# Side-chain swaps in an antibody Fv designed against a nitroreductase

The target was a nitroreductase from Actinomycetes.

Target sequence: MSAEQPDVIAGDRFAAAFNRAAAWLTRRGVSLLGSRLLEVRGRSSGEPRQTVVNLLRLDDGSTFLVAPRGITQWVKNVRALPDGQVVTVLGRHREEWVATEVTSPEAALPVLRHYLRRWAWEVGAFFPPGISAKSPDEDIVPLVGRKPVFRLTPRSG

Starting Fv (H: heavy, L: light, each numbered sequentially; target residues take no prefix): VH: QVQLVQSEAEVKKPGSSVKVSCKASGGSFSLSIISWVRQAPGQGLEWMGGIYPYNGNTNYAQKFQGRVTITADKSTSTAYMELSSLRSEDTAVYYCARDGNGALFPFLRFFLYWGQGTLVTVSS VL: DIQMTQSPSSLSASVGDRVTITCRASQSIDLVLNWYQQKPGKAPKLLIYATPFLNSGVPSRFSGSGSGTDFTLTISSLQPEDFATYYCQQTLSKRLTFGQGTKVEIK

The predicted pose of the binder on its target:
């Protein structure tokens, strides 16, 4: 399997400073546009790993994660879970979820389109040139699986 | 290191257009947003708009919508801001600024690197 | 668009004074607020990003606080090099906006 898309340079001053601030605020209960710490057990170590993510909520209330950088370490860890059980953390609030990867184009396309509507300006480097929320279906469908999408459903209930 | 070098000062007549360039060196040009900010004499900063060079997507402040065009040339690592239908009120220093990498939190942006500014004087 | 209003527009202060500048947003911007310093004839310089975080090389006498709509930049003991104009900036919306600026002058 091909590795990830070419990285955004890991040592970028913008990325490092931003991630420090976002993680620190999220741990203290301050959400930056839906930010959460995603907690997933490492597939090799078994130890909890935390990554800052943004929850994407659609108009019907359904909740998703989109990985615009592709198959990152947290994506690999989620895929390796036998039960898909993950936790999101905001301050002292912990929510338990089942993460289910959305693999059919019919189900994934509305989610990717909504994601592009919300953030395409900011995440454009991770999408092919010319792709936007207004792109026809046939241009977005090839991204299914290349930009992993997970539905989060509450475990309690 | 990241540097932004802008084109020289210009004197323009009302009704004409001006196109200011901003050449970036260091860092990845296509993966950064380039924003344009102007400042009239004795006045504050006004964000005019920005471009994401990788895909060419632009966004403009409402005040400048329809008069400003921001473009980028990835092969020369140069962004351009063109302002049309110039008026005397458009006399200002025009800055370009290198905006943050927003991959994880695209809404948290800050202008870490600025060009030296380009004075555009609009007079009859 | 989100309007940013700074107070005061200008102030006079002496070296060693504590200086407080406020910035109010027309709607909540959570914590997505930056501060810039600008000296005459120079480009602005980033001081503070995402409310409390100092940019590299910025002295600890500068601090930022606030959330929602009300934000404050504080200079705990004003130094000669701090006489400048200060701008807040929100980036929560895709249409970025600056405050109108606060000029800090020598008394």

Nothing was tested in the laboratory: all structures and effects on binding were model predictions.

## 1. H:I33A/L:Y49H/L:K94L

Predicted binding with H:I33A/L:Y49H/L:K94L worsened relative to the starting design, which remained the template. H:Ile33 had rested against Trp121 and the framework residue L:Tyr49 against the helical Ala17 and Ala21, while L:Lys94 had no stable contact. The mutant could not be placed reliably on the target. Shrinking both contacting side chains may have removed useful nonpolar surface.

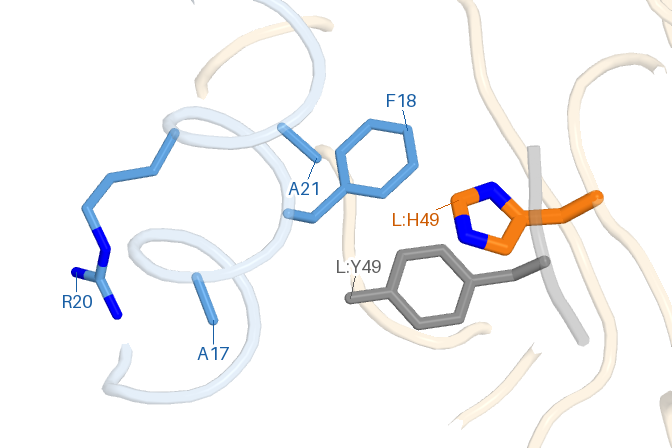
L:Y49H beside Ala17, Phe18 and Ala21, with the old side chain gray, the new one orange and target residues blue. These views use one predicted model apiece and draw its polar contacts as dashes; only those that persist from model to model count as bonds in the text.

## 2. H:G100A/H:F107E/L:Y49R

With H:G100A/H:F107E/L:Y49R in place, the target was predicted to be engaged less well than by the template. In CDR-H3, H:Gly100 had grazed Phe14 and H:Phe107 had lain against Leu32. No dependable binding mode emerged, possibly because charges replaced the aromatic rings facing Leu32 and the Ala17/Ala21 patch.

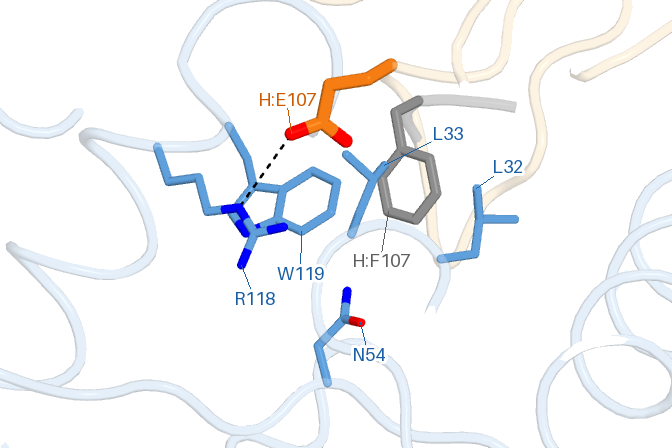
H:F107E near Leu32, Leu33 and Asn54.

## 3. H:Y52S/L:A50K

H:Y52S/L:A50K was expected to weaken binding. H:Tyr52 in CDR-H2 had covered Trp121 and Ala125 and hydrogen-bonded to the Ala125 backbone, whereas L:Ala50 only brushed Ala21. The mutant's placement was uncertain. Serine may have been too small to cover this helix, or lysine unwelcome beside a nonpolar surface.

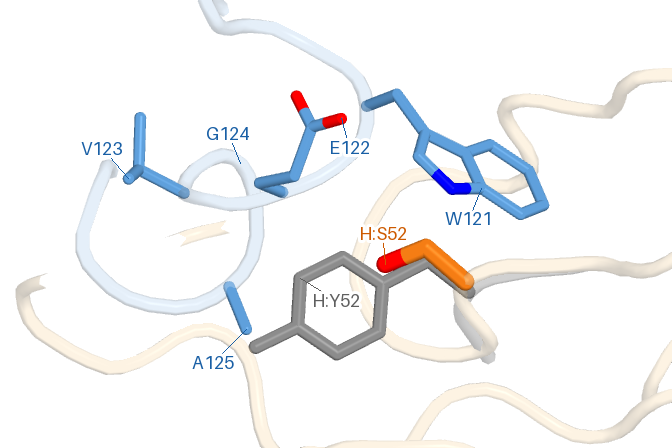
H:Y52S beside Trp121, Gly124 and Ala125.

## 4. H:Y54N/L:V32L

Mutant H:Y54N/L:V32L showed enhanced predicted binding and became the template. H:Tyr54 had lain across Gly124, Ala125 and Pro129; asparagine instead hydrogen-bonded to the Gly124 backbone. In CDR-L1, L:Leu32 reached the target's Leu32, where valine had made no lasting contact. CDR-H3 also resettled, with H:Leu104 meeting Ala15 and H:Ala103 leaving Phe126. Either the new hydrogen bond or the longer aliphatic side chain could have supplied the gain.

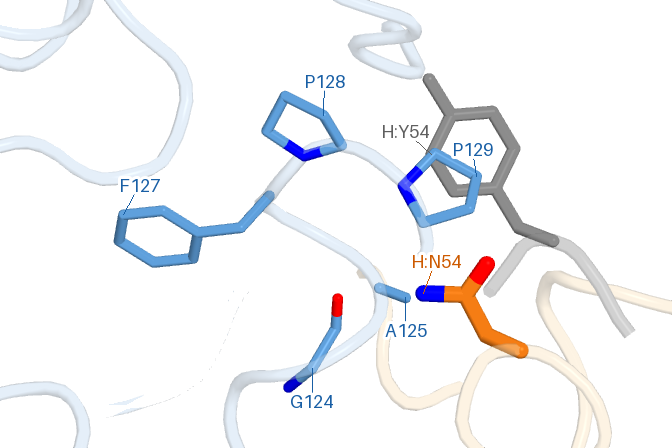
H:Y54N near Gly124, Ala125 and Pro129.

## 5. H:N54F/H:P106I

Under H:N54F/H:P106I, the modelled interface became much weaker, and the mutant had no well-defined position. Phenylalanine could not reproduce the hydrogen bond from H:Asn54 to Gly124. H:Pro106 had sat against Leu32, Ser35 and Val52, and its ring may also have held CDR-H3 in shape. The template was kept.

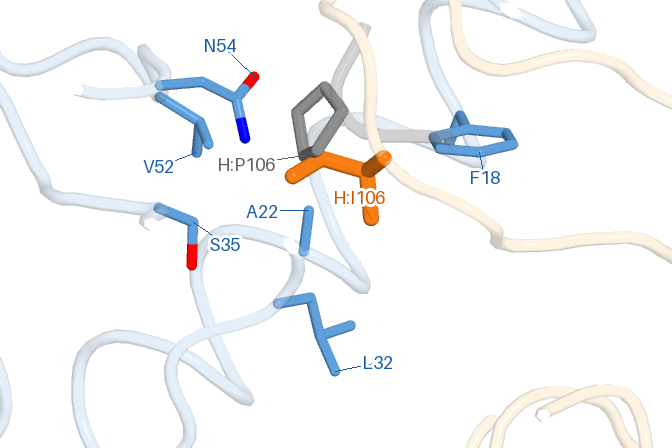
H:P106I near Leu32, Ser35 and Val52.

## 6. H:I51L/H:P106N

Computed binding with H:I51L/H:P106N worsened. H:Leu51 lost the marginal contact of isoleucine with Trp121, and H:Asn106 retained none of proline's contacts. L:Leu31 also withdrew from Arg28 and Val30. Both mutants lacking H:Pro106 had now fared worse, suggesting that its compact, rigid ring mattered, although neither isolated it.

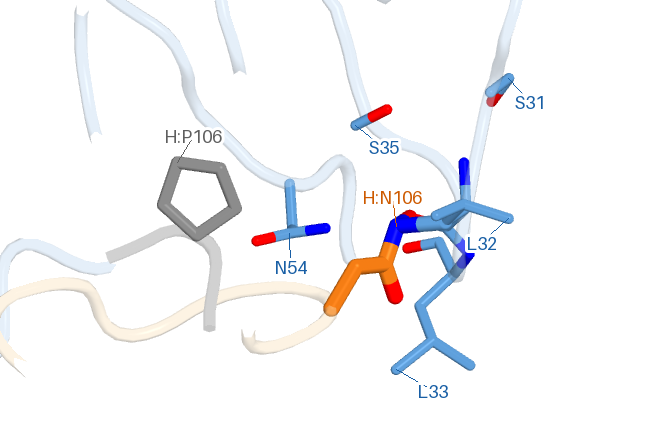
H:P106N near Leu32, Leu33 and Ser35, with the old binder superposed on the new pose.

## 7. H:N55R/H:G100S/L:F53R

With H:N55R/H:G100S/L:F53R in place, predicted engagement was far poorer than with the template, and no reliable complex was obtained. H:Asn55 had skimmed Ala120 and Gly124, H:Gly100 had no consistent partner, and L:Phe53 in CDR-L2 had leaned on Ala21 and Trp24. Long, charged arginines plausibly suited neither the close approach to Gly124 nor the nonpolar patch at Trp24.

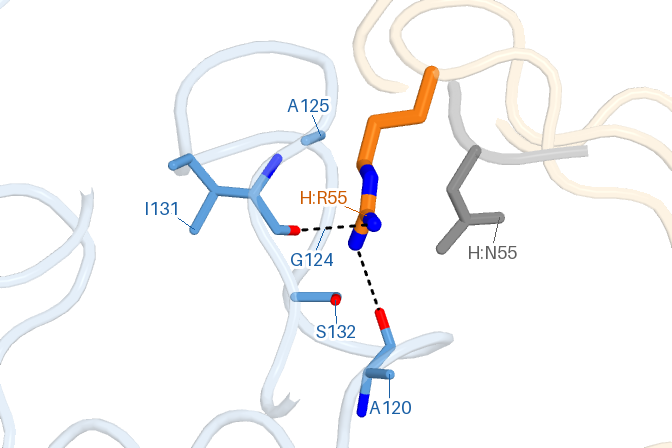
H:N55R near Ala120, Gly124 and Ala125.

## 8. H:D99S/L:F53Y/L:N55M

H:D99S/L:F53Y/L:N55M was expected to weaken binding sharply, and its binding mode was unresolved. Only L:Phe53 had held a stable contact, with Ala21 and Trp24, and tyrosine merely added a hydroxyl. The contacts did not explain so large a loss; H:Asp99 or L:Asn55 may have supported the antibody's own loops.

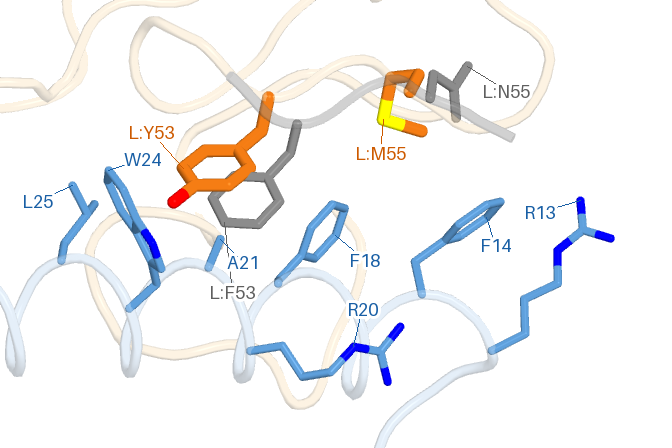
L:F53Y and L:N55M near Phe14, Phe18, Ala21 and Trp24.

## 9. H:F110V/L:A50V

Mutant H:F110V/L:A50V roughly preserved predicted binding. H:Phe110 had only grazed Phe18, and L:Ala50 Trp24 and Leu25; the valines met Phe14 and Leu32, respectively. The Fv shifted, bringing H:Arg109 onto Trp121 but taking L:Asp30 off Val30. Gains and losses apparently balanced, and the swaps were not carried forward.

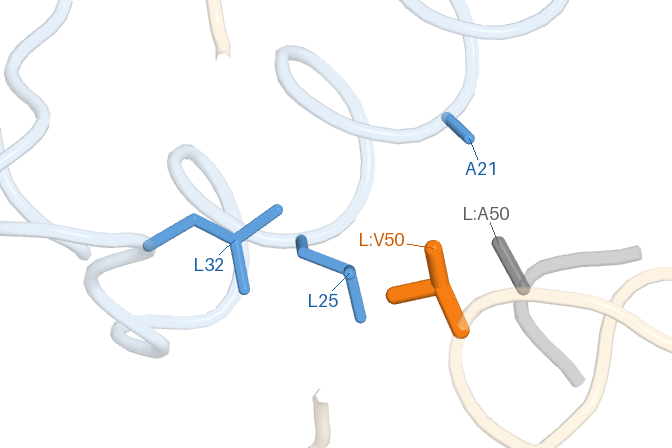
L:A50V near Ala21, Leu25 and Leu32.

## 10. H:Y52L/H:T58S

Under H:Y52L/H:T58S, the modelled interface became stronger, and this mutant became the template. H:Leu52 kept tyrosine's contacts with Gly124 and Ala125 but gave up Trp121 and the hydrogen bond to Ala125. H:Ser58, like threonine, was at the fringe of Trp121. In CDR-H3, H:Leu104 gained Gly11 and Arg69, while H:Pro106 left Leu32 and Val52. Set against the earlier serine mutant, this suggested that H:52 needed nonpolar bulk more than a hydroxyl.

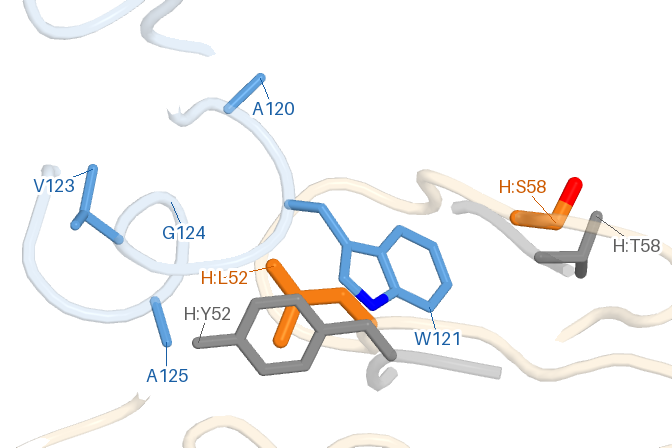
H:Y52L and H:T58S near Trp121, Gly124 and Ala125.

## 11. H:F107I/L:L92K/L:K94R

Predicted binding with H:F107I/L:L92K/L:K94R improved, and all three swaps entered the template. H:Phe107 had by now settled among Leu33, Asn54, Trp119, Glu122 and Val123; isoleucine lay against Ala22 and Leu32 instead. In CDR-L3, L:Lys92 reached Leu32, where leucine had lacked a stable contact, and L:Arg94 retained the Trp121 contact and Glu122 salt bridge that lysine had acquired. H:Leu108 gained Phe18, L:Leu32 gained Val30 and L:Ala50 gained Leu25. Closer nonpolar packing around these residues was a plausible cause, though no swap was isolated.

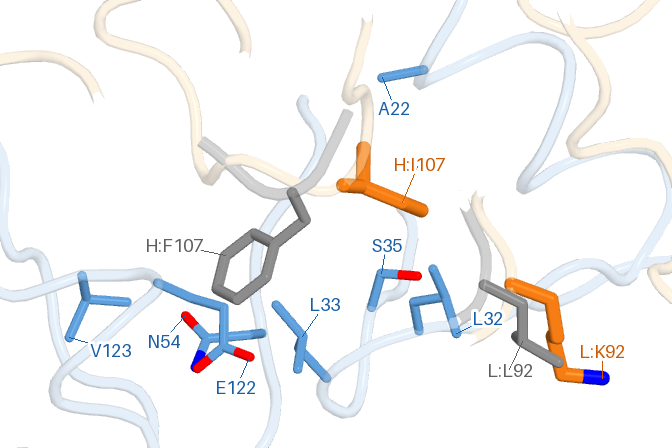
H:F107I and L:L92K near Ala22, Leu32 and Leu33.

## 12. H:F105W/L:D30V

With H:F105W/L:D30V in place, the target was predicted to be bound less well than by the template. H:Phe105 had touched Leu33 and Asn54, whereas tryptophan lay along the strand at Val52, Val53 and Asn54. L:Val30 met the target's Val30, as aspartate had. However, L:Leu32 lost Val30 and L:Ala50 lost Leu25, so either swap may have unseated the light chain.

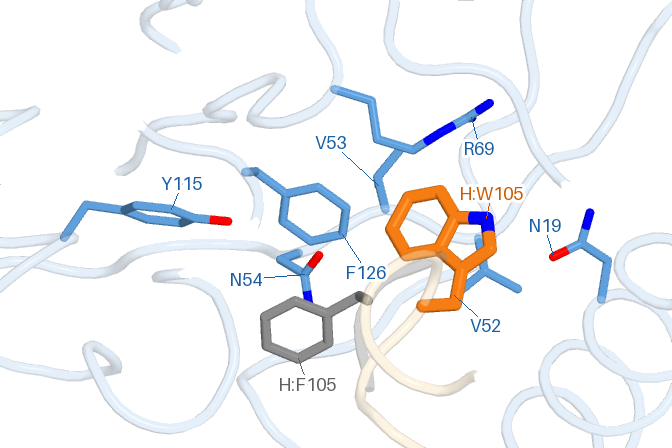
H:F105W near Val52, Val53 and Asn54.

## 13. H:G50N/H:S58N

H:G50N/H:S58N was expected to weaken binding greatly. H:Asn50 pressed against Trp121, which glycine had scarcely reached, while H:58 stayed peripheral to that ring. H:Arg98 gained Phe14, but H:Leu104 lost Asn19, H:Phe110 lost Phe18 and L:Leu31 lost Arg28. A polar side chain wedged beside Trp121 may have disturbed the wider fit.

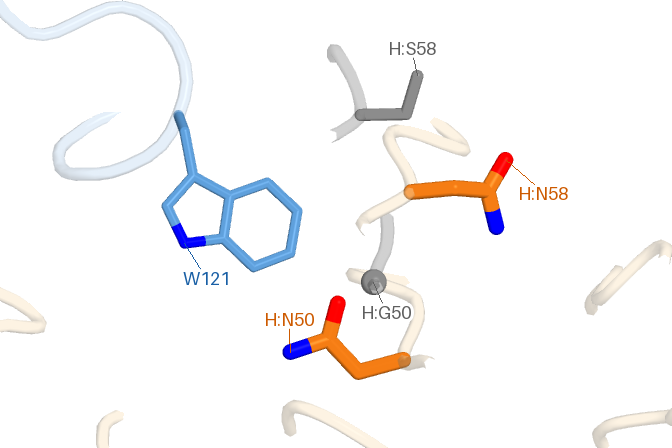
H:G50N and H:S58N beside Trp121.

## 14. H:A103W/L:L31I

Mutant H:A103W/L:L31I showed strongly diminished predicted binding. Despite its size, H:Trp103 made only glancing contacts, as alanine had, including Arg69 and Phe126. L:Leu31 had spanned Trp24, Leu25, Arg28 and Val30, but isoleucine kept only Leu25, and the neighboring L:Asp30 and L:Leu32 both left Val30. Branching closer to the backbone may have spoiled the fit of CDR-L1.

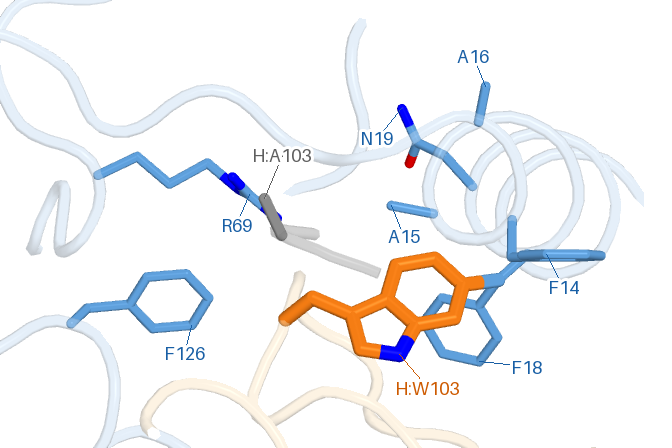
H:A103W near Ala15, Arg69 and Phe126.

## 15. H:L31F/L:F53S

Under H:L31F/L:F53S, the computed interface became far weaker. H:Phe31 in CDR-H1 touched Ala125, as leucine had, but L:Ser53 lost Ala21 and hardly reached Trp24. The Fv moved, separating H:Leu52 from Ala125 and breaking a hydrogen bond between H:Asn54 and the Phe127 backbone. Either the missing ring at L:53 or the extra bulk at H:31 could have caused the shift.

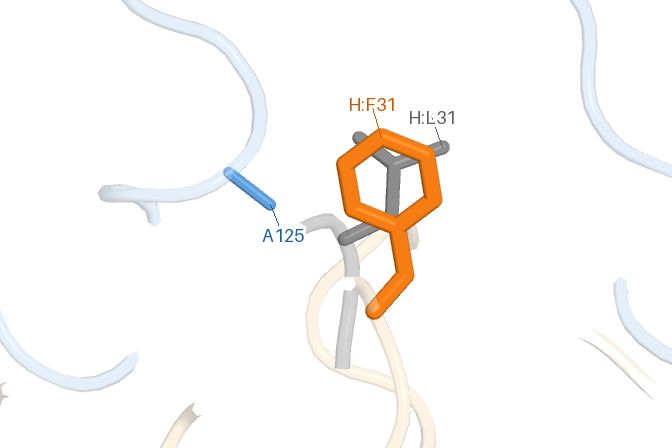
H:L31F beside Ala125.

## 16. H:N59H/H:F105L/L:L31I

Predicted binding with H:N59H/H:F105L/L:L31I worsened greatly. H:His59 maintained asparagine's contact with Trp121, and H:Leu105 exchanged Leu33 and Asn54 for Val52. L:Ile31 held Leu25 and Val30 but again missed Trp24 and Arg28, and adjacent light-chain contacts fell away. This recurring pattern pointed to L:L31I, without proving it responsible.

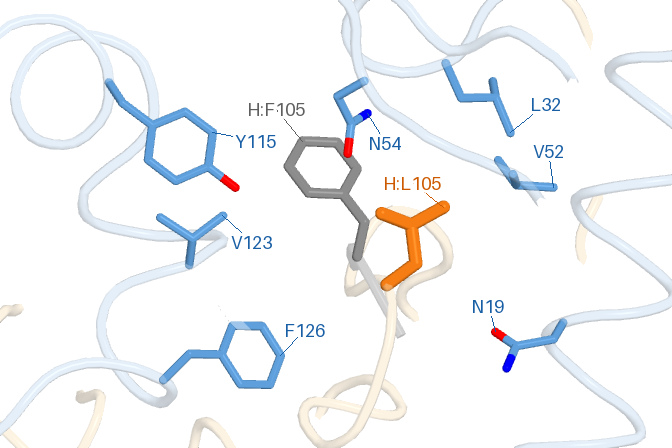
H:F105L near Leu32, Val52 and Asn54.

## 17. H:N57I/H:F105L/L:F53H

With H:N57I/H:F105L/L:F53H in place, predicted engagement was better than with the template, and the swaps were kept. H:Ile57 offered Trp121 a nonpolar surface in place of an amide, and L:His53 preserved phenylalanine's contacts with Ala21 and Trp24. H:Leu105 left Leu33 to lie along Val52, Val53 and Asn54. H:Ala103 gained Phe18, H:Pro106 gained Val123, and the H:Leu104 backbone hydrogen-bonded to Asn19. H:F105L was thus compatible with a gain, suggesting that the previous mutant had suffered from its other swaps.

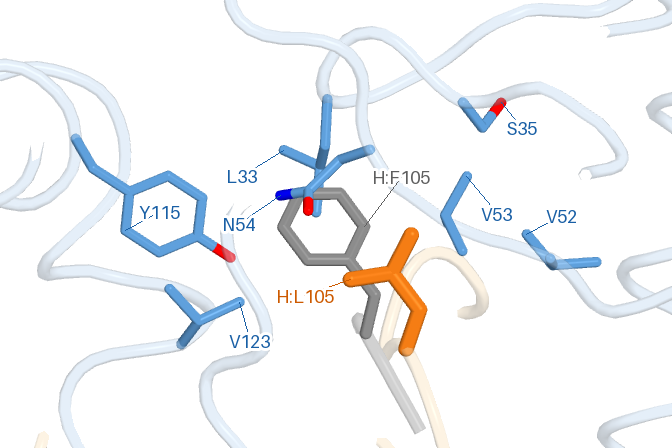
H:F105L near Val52, Val53 and Asn54.

## Best design and target preferences

Mutant 17 was the best design overall, with a confidently modelled interface and far better predicted binding than the start. It carried H:Y52L/H:Y54N/H:N57I/H:T58S/H:F105L/H:F107I and L:V32L/L:F53H/L:L92K/L:K94R.

Final sequence: VH: QVQLVQSEAEVKKPGSSVKVSCKASGGSFSLSIISWVRQAPGQGLEWMGGILPNNGISNYAQKFQGRVTITADKSTSTAYMELSSLRSEDTAVYYCARDGNGALLPILRFFLYWGQGTLVTVSS VL: DIQMTQSPSSLSASVGDRVTITCRASQSIDLLLNWYQQKPGKAPKLLIYATPHLNSGVPSRFSGSGSGTDFTLTISSLQPEDFATYYCQQTKSRRLTFGQGTKVEIK

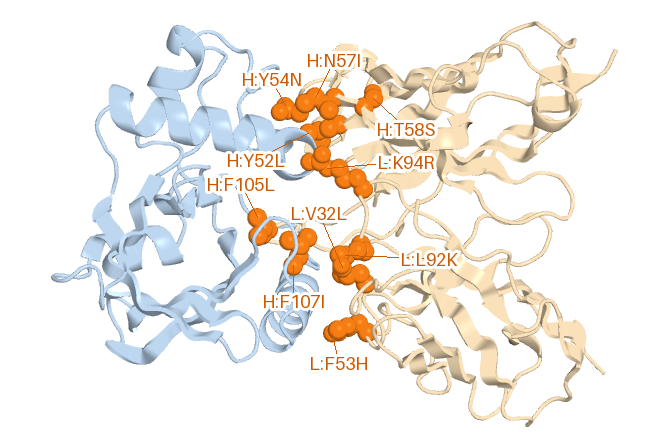
The final complex, with the target pale blue, the binder pale orange and side chains that differ from the start as orange spheres.

Because swaps were always combined, preferences at single positions remained inferences. Around Trp121 and Ala125, the predictions favored aliphatic side chains at H:31, H:33, H:52 and H:57, with glycine leaving room at H:50. Polar groups suited sites with partners: H:Asn54 and H:Asn55 bonded to the target backbone, L:Arg94 paired with Glu122, and H:Arg98 paired with Asp12.

In CDR-H3, the predictions favored a small H:Ala103 by Phe18, H:Leu104 against Asn19 and Arg69, H:Leu105 along the Val52 strand, proline at H:106, and H:Ile107 by Ala22 and Leu32. On the light chain, they favored leucines at L:31 and L:32 over the surface from Trp24 to Leu32, and histidine or phenylalanine at L:53.

The changes to avoid, judging from the mutants predicted to bind worse, were charges facing nonpolar patches, serine at H:52 or L:53, tryptophan at H:103 or H:105, isoleucine at L:31, and any replacement of H:Pro106.